Substitutions in a nanobody designed against a bacterial YciI family protein

The starting design was a nanobody (VHH) that sat with all three CDRs against its target, a bacterial YciI family protein, covering one face of a helix and the neighboring strand and loops.

Target sequence: MYLIDISIKSSDLSEAEQAKQLDAHRAWFAKYFQQGNFLLLGPYLDKARAGVIIAQADSREQLEQILAEDIYYPDLADYQIREFKAAMVAENIQQFQGA

Starting nanobody: EVQLVESGGGLVQPGGSLRLSCAASGFDFSVYGMSWVRQAPGKGLEWIGRIYIFGGTYYNPSLKSLVTISRDNSKNTLYLQMNSLRAEDTATYYCARDDDFFFFPARGPLDGLDYWGQGTTVTVSS

Numbering is sequential along each chain and follows no antibody scheme. In CDR1, Val31 lay against target Arg26 and Ala27, while Tyr32 hydrogen-bonded to target Asp23. CDR2 placed Ile53 and Phe54 further along the helix, with Tyr52 and Tyr58 at the target's C-terminal tail. In CDR3, Asp99 formed a salt bridge with target Arg26, and Phe101, Phe102, Phe104 and Pro105 made nonpolar contacts. All structures and outcomes here came from computational predictions assessed at the interface, with nothing measured. Each variant was built on and compared with the best design so far, called the reference.

Tyr32Val + Asp99Glu gave a predicted loss of affinity. The original pair had held target Asp23 and Arg26, and the variant could not be placed reliably. Valine cannot supply tyrosine's hydrogen bond, and glutamate carries its charge further out than aspartate, so either could have disturbed this polar patch.

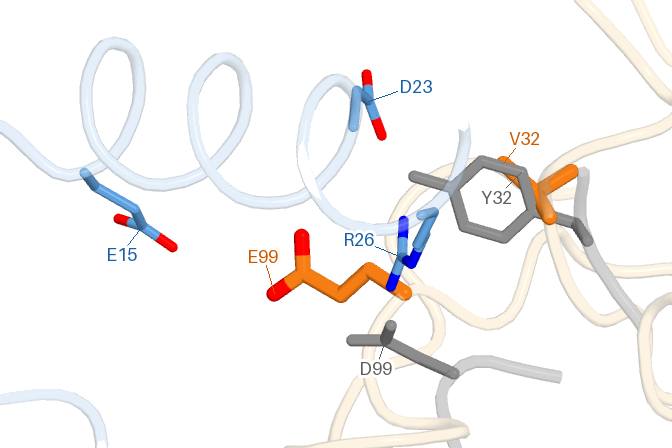
Tyr32Val + Asp99Glu near target Asp23 and Arg26, with old side chains in gray, new ones in orange and target residues in blue. In every panel, a dashed line is a polar contact in that particular model; the text counts only contacts that most of the models share.

With Phe101Val + Phe102Gln, modelled engagement faded. Phe101 had rested on target Phe29 and Leu41, and Phe102 on target Leu22. No dependable pose emerged, plausibly because a small side chain and a polar one covered this hydrophobic surface poorly.

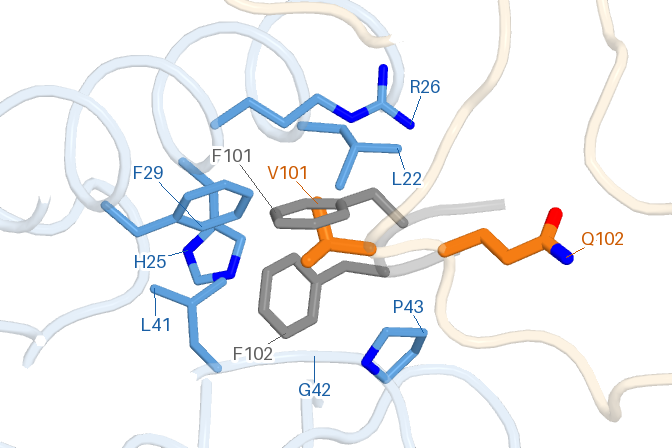
Phe101Val + Phe102Gln with target residues including Leu22, Phe29 and Leu41.

The predicted affinity of Phe54Leu came out behind the reference. The ring had spanned target Ala30, Phe33 and Gln34, whereas the variant's placement was uncertain. Since leucine is also hydrophobic, the site may need the size or flat face of a ring.

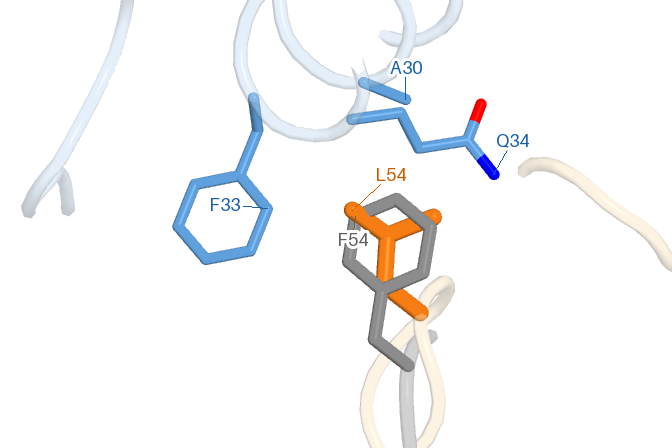
Phe54Leu beside target Ala30, Phe33 and Gln34.

For Ile53Thr + Phe104Leu, the prediction was weaker binding. Ile53 had touched target Ala30, and Phe104 target Ala48. Both replacements offer less nonpolar surface, but without a trustworthy pose or separate variants, the loss could not be assigned to either.

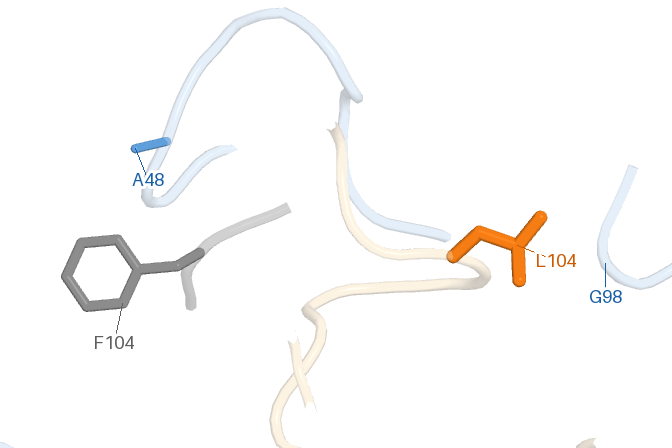
Phe104Leu near target Ala48 and Gly98, with the variant superimposed on the earlier design's pose.

Engagement was predicted to weaken with Phe54His, and no convincing complex formed in the model. Histidine keeps a flat ring but is smaller and more polar, which suggested that aromaticity alone was insufficient against target Ala30, Phe33 and Gln34.

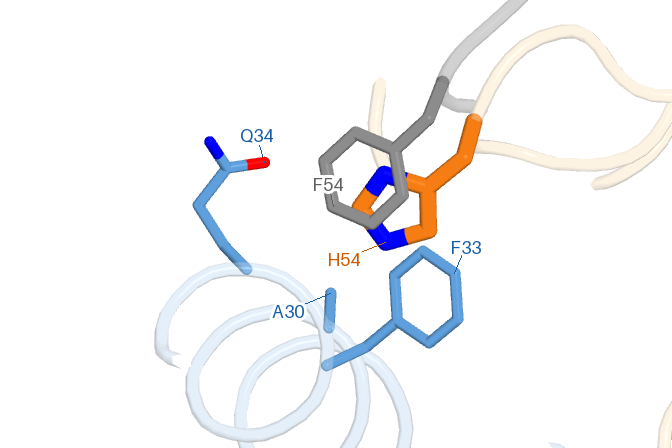
Phe54His alongside target Ala30, Phe33 and Gln34.

Phe103Leu came out about even in computed affinity, so the starting design remained the reference. Phe103 had no consistent target contact in that pose, and leucine only grazed target Ala48 and Arg49. There was apparently little to lose or gain.

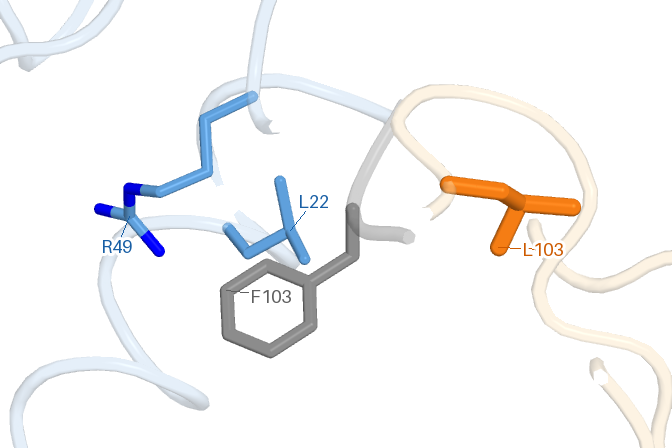
Phe103Leu near target Leu22 and Arg49.

Val31Ile + Tyr58Asn gave a predicted gain of affinity, and both substitutions were carried forward. Isoleucine, one carbon larger, kept valine's contacts with target Arg26 and Ala27 and also reached Asp23. Tyr58 had leaned on target Gly98, while Asn58 only brushed Gln97 and Gly98. Fuller packing on the helix is a reasonable explanation, though neither change was tested alone. CDR3 also sat differently in this new reference, with Phe103 now against target Ile8, Leu22, His25 and Arg49.

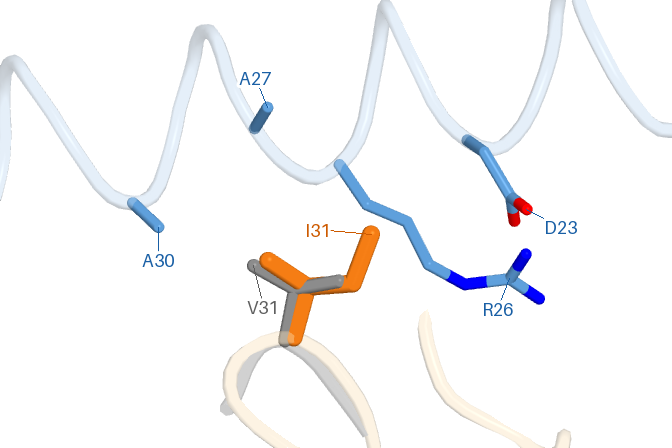
Val31Ile with target Asp23, Arg26, Ala27 and Ala30.

Tyr52Asn reduced the modelled engagement. Tyrosine had lain across target Gln97 and Gly98, but asparagine made only marginal contact with Gln97. Glycine leaves its backbone exposed, and a broad ring probably covers such a surface better than a short amide can.

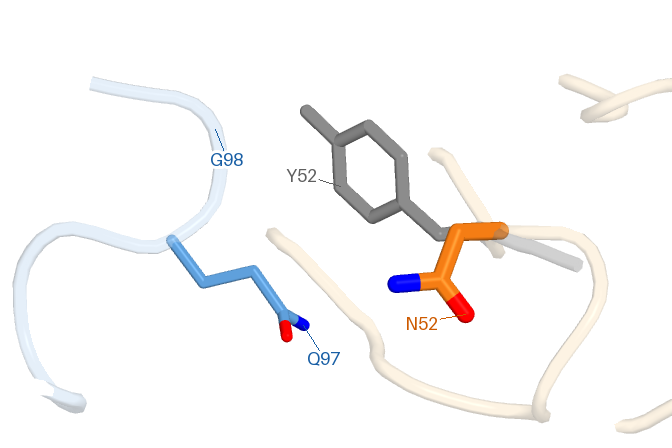
Tyr52Asn beside target Gln97 and Gly98.

Ile31Thr + Asp99Tyr fell far behind the reference in predicted affinity and yielded no reliable pose. Tyrosine removed the charge that had paired with target Arg26 and added bulk, while threonine offered less nonpolar surface to target Asp23, Arg26 and Ala27. Changing two partners of the same arginine may explain the size of the drop.

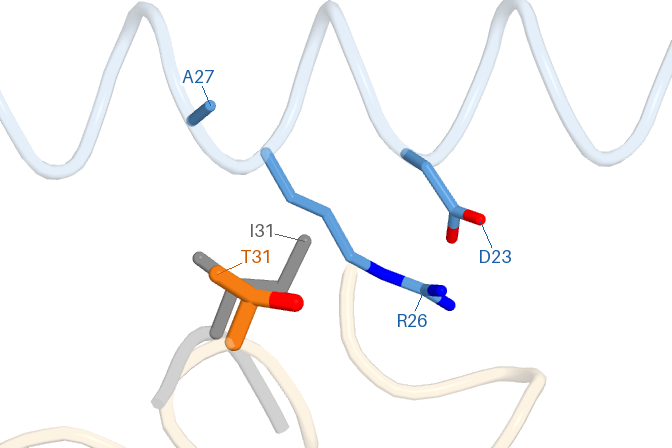
Ile31Thr near target Asp23, Arg26 and Ala27.

For Ile31Leu + Pro105Leu, essentially no change in affinity was predicted, and the pair was not kept. Leu31 met the same three helix residues as isoleucine. Pro105 had contacted target Leu45 and Ala48, whereas Leu105 lay against Asp46, Lys47 and Ala48. This looked like an even exchange, although opposing effects could have cancelled.

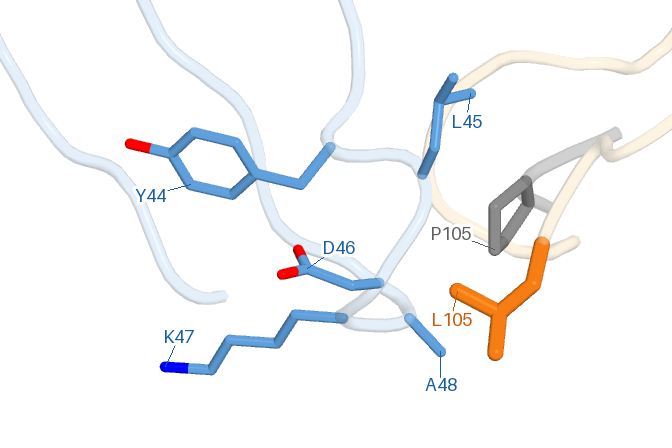
Pro105Leu along the target loop from Tyr44 to Ala48.

Modelled engagement held steady with Phe101Tyr, leaving the reference unchanged. Both rings rested on target Phe29, so the added hydroxyl seemed to be tolerated without contributing much.

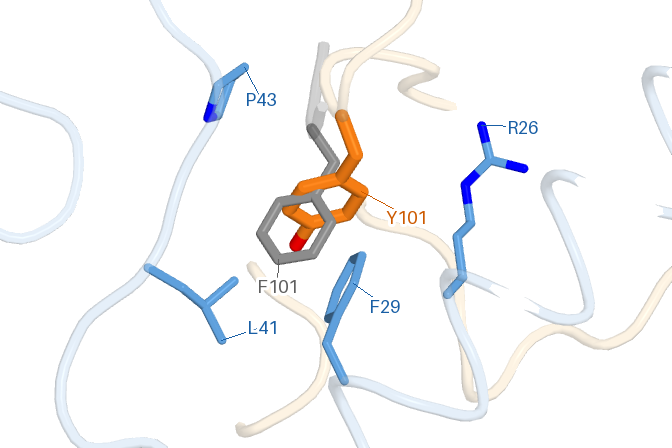
Phe101Tyr among target Arg26, Phe29, Leu41 and Pro43.

The computed affinity of Tyr32Gln + Gly56Tyr came out far behind. In the reference, Tyr32 hydrogen-bonded to target Asp23 and Arg26 and lay against the arginine, while Gly56 scarcely reached target Gln97. The variant had no credible placement. Glutamine may have failed to replace the ring's packing, or tyrosine may have crowded the space around position 56.

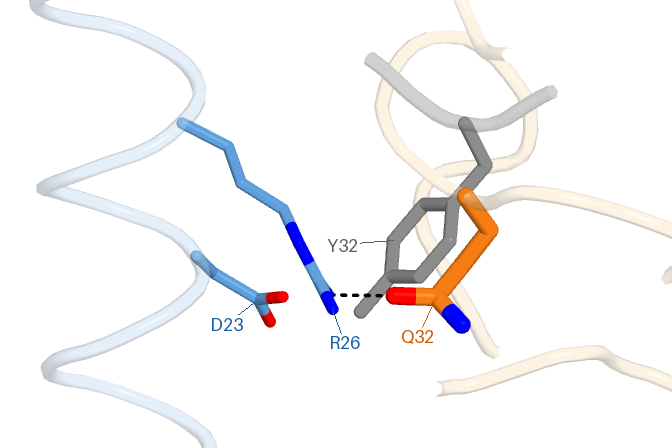
Tyr32Gln beside target Asp23 and Arg26.

Ile31Asp + Phe103Glu brought a large predicted loss of affinity, and its pose was unresolved. In the reference arrangement, Asp31 would sit near the like charge of target Asp23, and Glu103 would put a carboxylate against target Ile8 and Leu22. Both are plausible penalties, even with target Arg49 nearby.

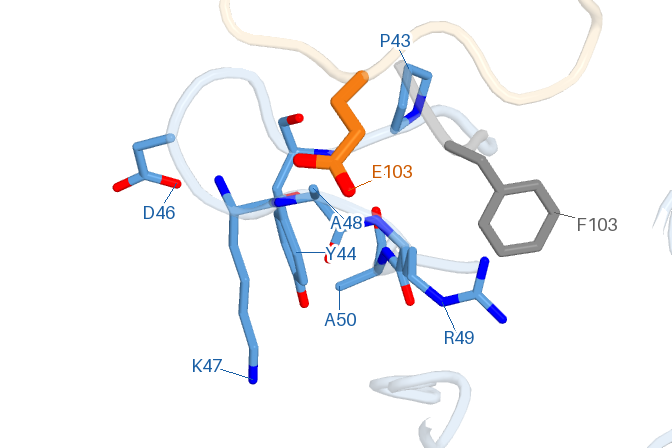
Phe103Glu near target Pro43 through Ala50, with the variant superimposed on the earlier design's pose.

Predicted engagement dropped sharply with Phe54Arg + Ala106Leu. The flat ring on target Ala30, Phe33 and Gln34 gave way to a flexible, charged chain, and no dependable pose resulted. That fitted the earlier losses at position 54, although enlarging Ala106, which had only skimmed target Leu45, may also have contributed.

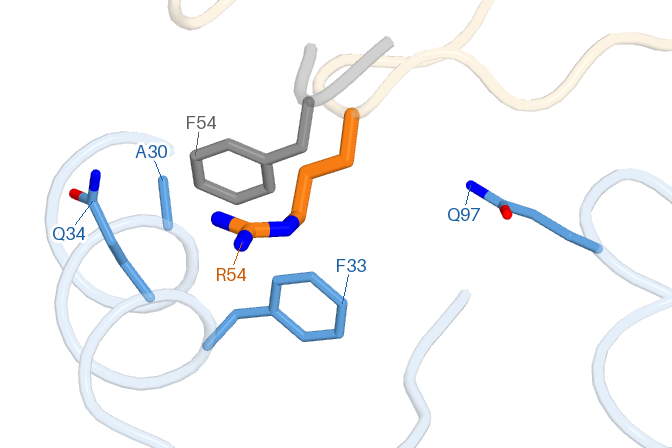
Phe54Arg with target Ala30, Phe33, Gln34 and Gln97.

Phe102Ile + Arg107Lys was about level with the reference in predicted affinity and was not retained. Phe102 had contacted target His25, Phe29 and Ala50, while isoleucine lightly touched Leu22, Arg26 and Pro43. Lys107 lost arginine's hydrogen bond to the backbone of target Leu45. The contacts did not explain why these losses cost so little.

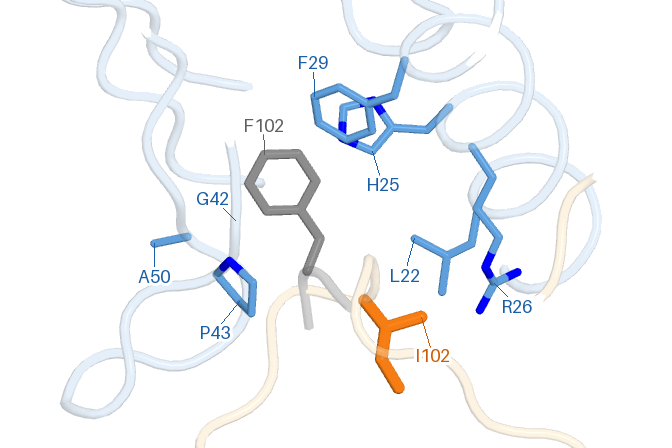
Phe102Ile among target residues including Leu22, His25, Phe29 and Ala50.

The predicted outcome for Phe54Ile was a loss of affinity. Isoleucine kept target Phe33 and Gln34 but no longer reached Ala30. Other binder residues shifted too: Ile53 moved from target Ala30 to Arg26 and Phe29, Ile31 lost target Arg26, and Asn58 settled against target Gly98. A branched side chain apparently could not seat the binder on the helix as the ring did.

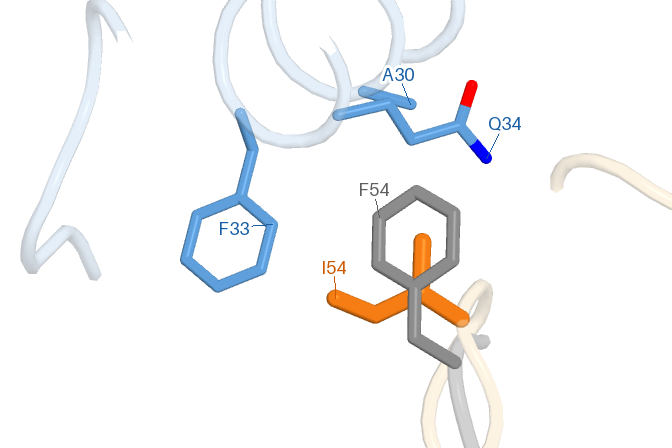
Phe54Ile next to target Ala30, Phe33 and Gln34.

With Gly56Leu + Phe103Thr, modelled engagement faded. Leu56 made fuller contact with target Gln97, and binder Phe104 picked up target Ala48. However, Thr103 had no stable contact, where phenylalanine had covered target Ile8, Leu22, His25 and Arg49. That loss probably outweighed the additions. The neutral Phe103Leu result had come in a pose where this ring was not engaged.

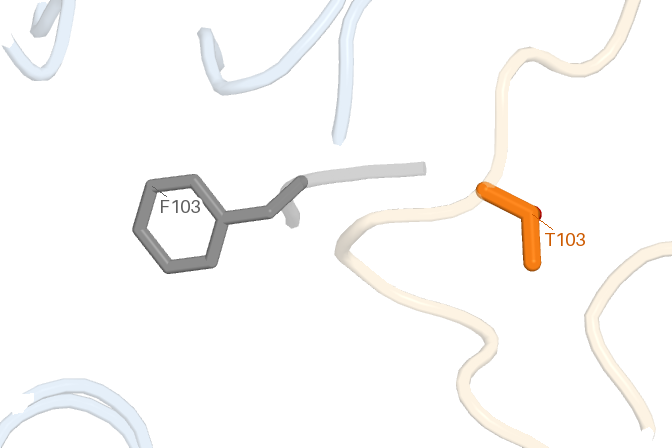
Phe103Thr with the old binder superimposed on the new pose and no target residue near enough to be drawn.

Ile31Leu + Tyr52Phe came out ahead in predicted affinity and became the reference. Leu31 still met target Asp23, Arg26 and Ala27, and Phe52 still covered target Gln97 and Gly98, so that contact did not require the hydroxyl. Elsewhere, binder Phe102 gained target Ile8 and Arg49 while leaving Phe29, and Ile53 lost target Ala30. The local contacts did not explain the gain, which may have reflected this reseating and could not be credited to either substitution alone.

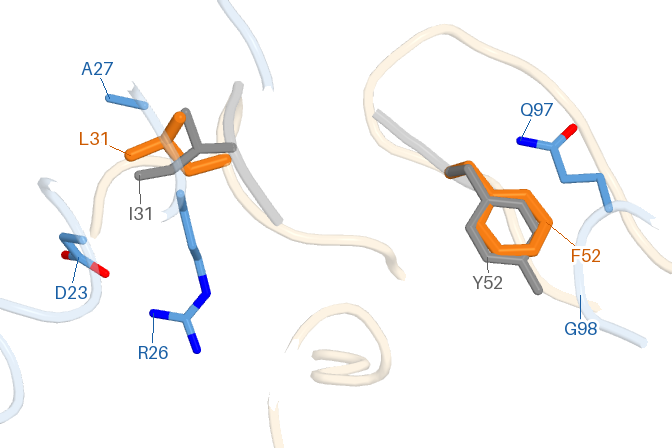
Ile31Leu + Tyr52Phe with target Asp23, Arg26, Ala27, Gln97 and Gly98.

Phe102Gly strengthened the predicted engagement and was kept. Phe102 had occupied the patch formed by target Ile8, Leu22, His25 and Arg49, whereas glycine only grazed Leu22 and Arg26. Binder Phe103 now packed against target Ile8 and Arg49 and formed a backbone-to-backbone hydrogen bond with Arg49. The adjacent rings may have been competing for one site, with glycine providing the room and flexibility for Phe103 to settle there.

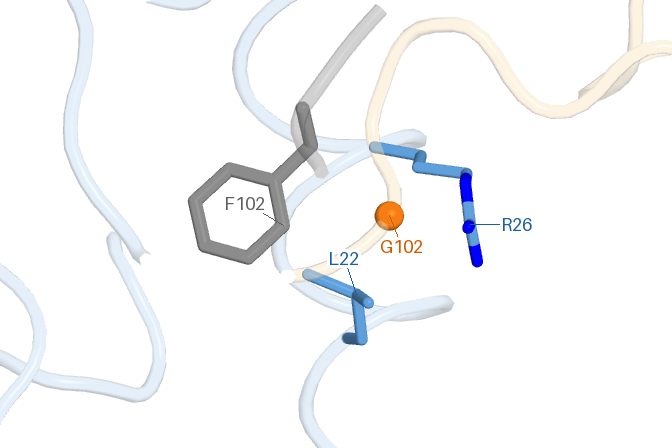
Phe102Gly near target Leu22 and Arg26, with the old binder superimposed on the new pose.

That variant was the best overall. It differed from the start by Val31Leu + Tyr52Phe + Tyr58Asn + Phe102Gly and was predicted to bind far better, with a confidently modelled interface.

Final nanobody: EVQLVESGGGLVQPGGSLRLSCAASGFDFSLYGMSWVRQAPGKGLEWIGRIFIFGGTNYNPSLKSLVTISRDNSKNTLYLQMNSLRAEDTATYYCARDDDFGFFPARGPLDGLDYWGQGTTVTVSS

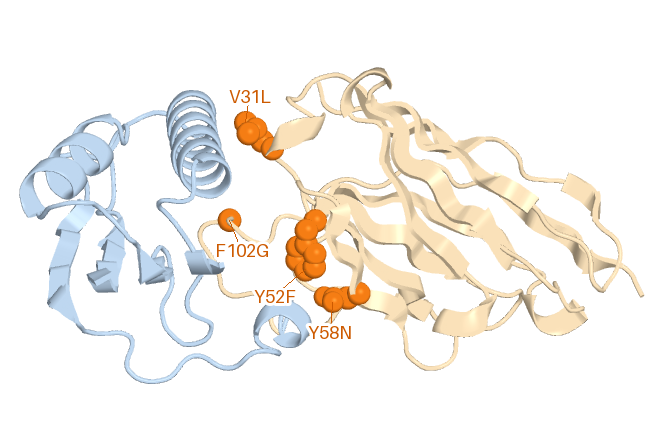
The whole final complex, with the target in pale blue, the binder in pale orange and side chains that differ from the start as orange spheres.

For this target, the predictions favored a polar anchor surrounded by hydrophobic packing. Binder Tyr32 hydrogen-bonded to target Asp23 and Arg26, and Asp99 paired with that arginine, although both positions were only changed in double variants. Along the same helix, the models preferred leucine or isoleucine at binder position 31 and phenylalanine at 54, where every replacement tried fared worse. At the target's tail they favored an aromatic ring at 52, accompanied in the final design by a hydrogen bond from Asn58 to the backbone of target Gln97.

In CDR3, the favored arrangement had an aromatic residue at 101 on target Phe29, glycine at 102, and phenylalanine at 103 on target Ile8, Leu22 and Arg49. Binder Pro105 and Arg107 met the target loop around Leu45 but appeared more tolerant of change. The predictions argued against disturbing the Tyr32 and Asp99 anchor, shrinking the ring at 52 or 54, or putting charged or small polar side chains at 31 and 103. They also cautioned against assuming that more aromatic bulk always helps, since removing one ring let its neighbor fit better in the model.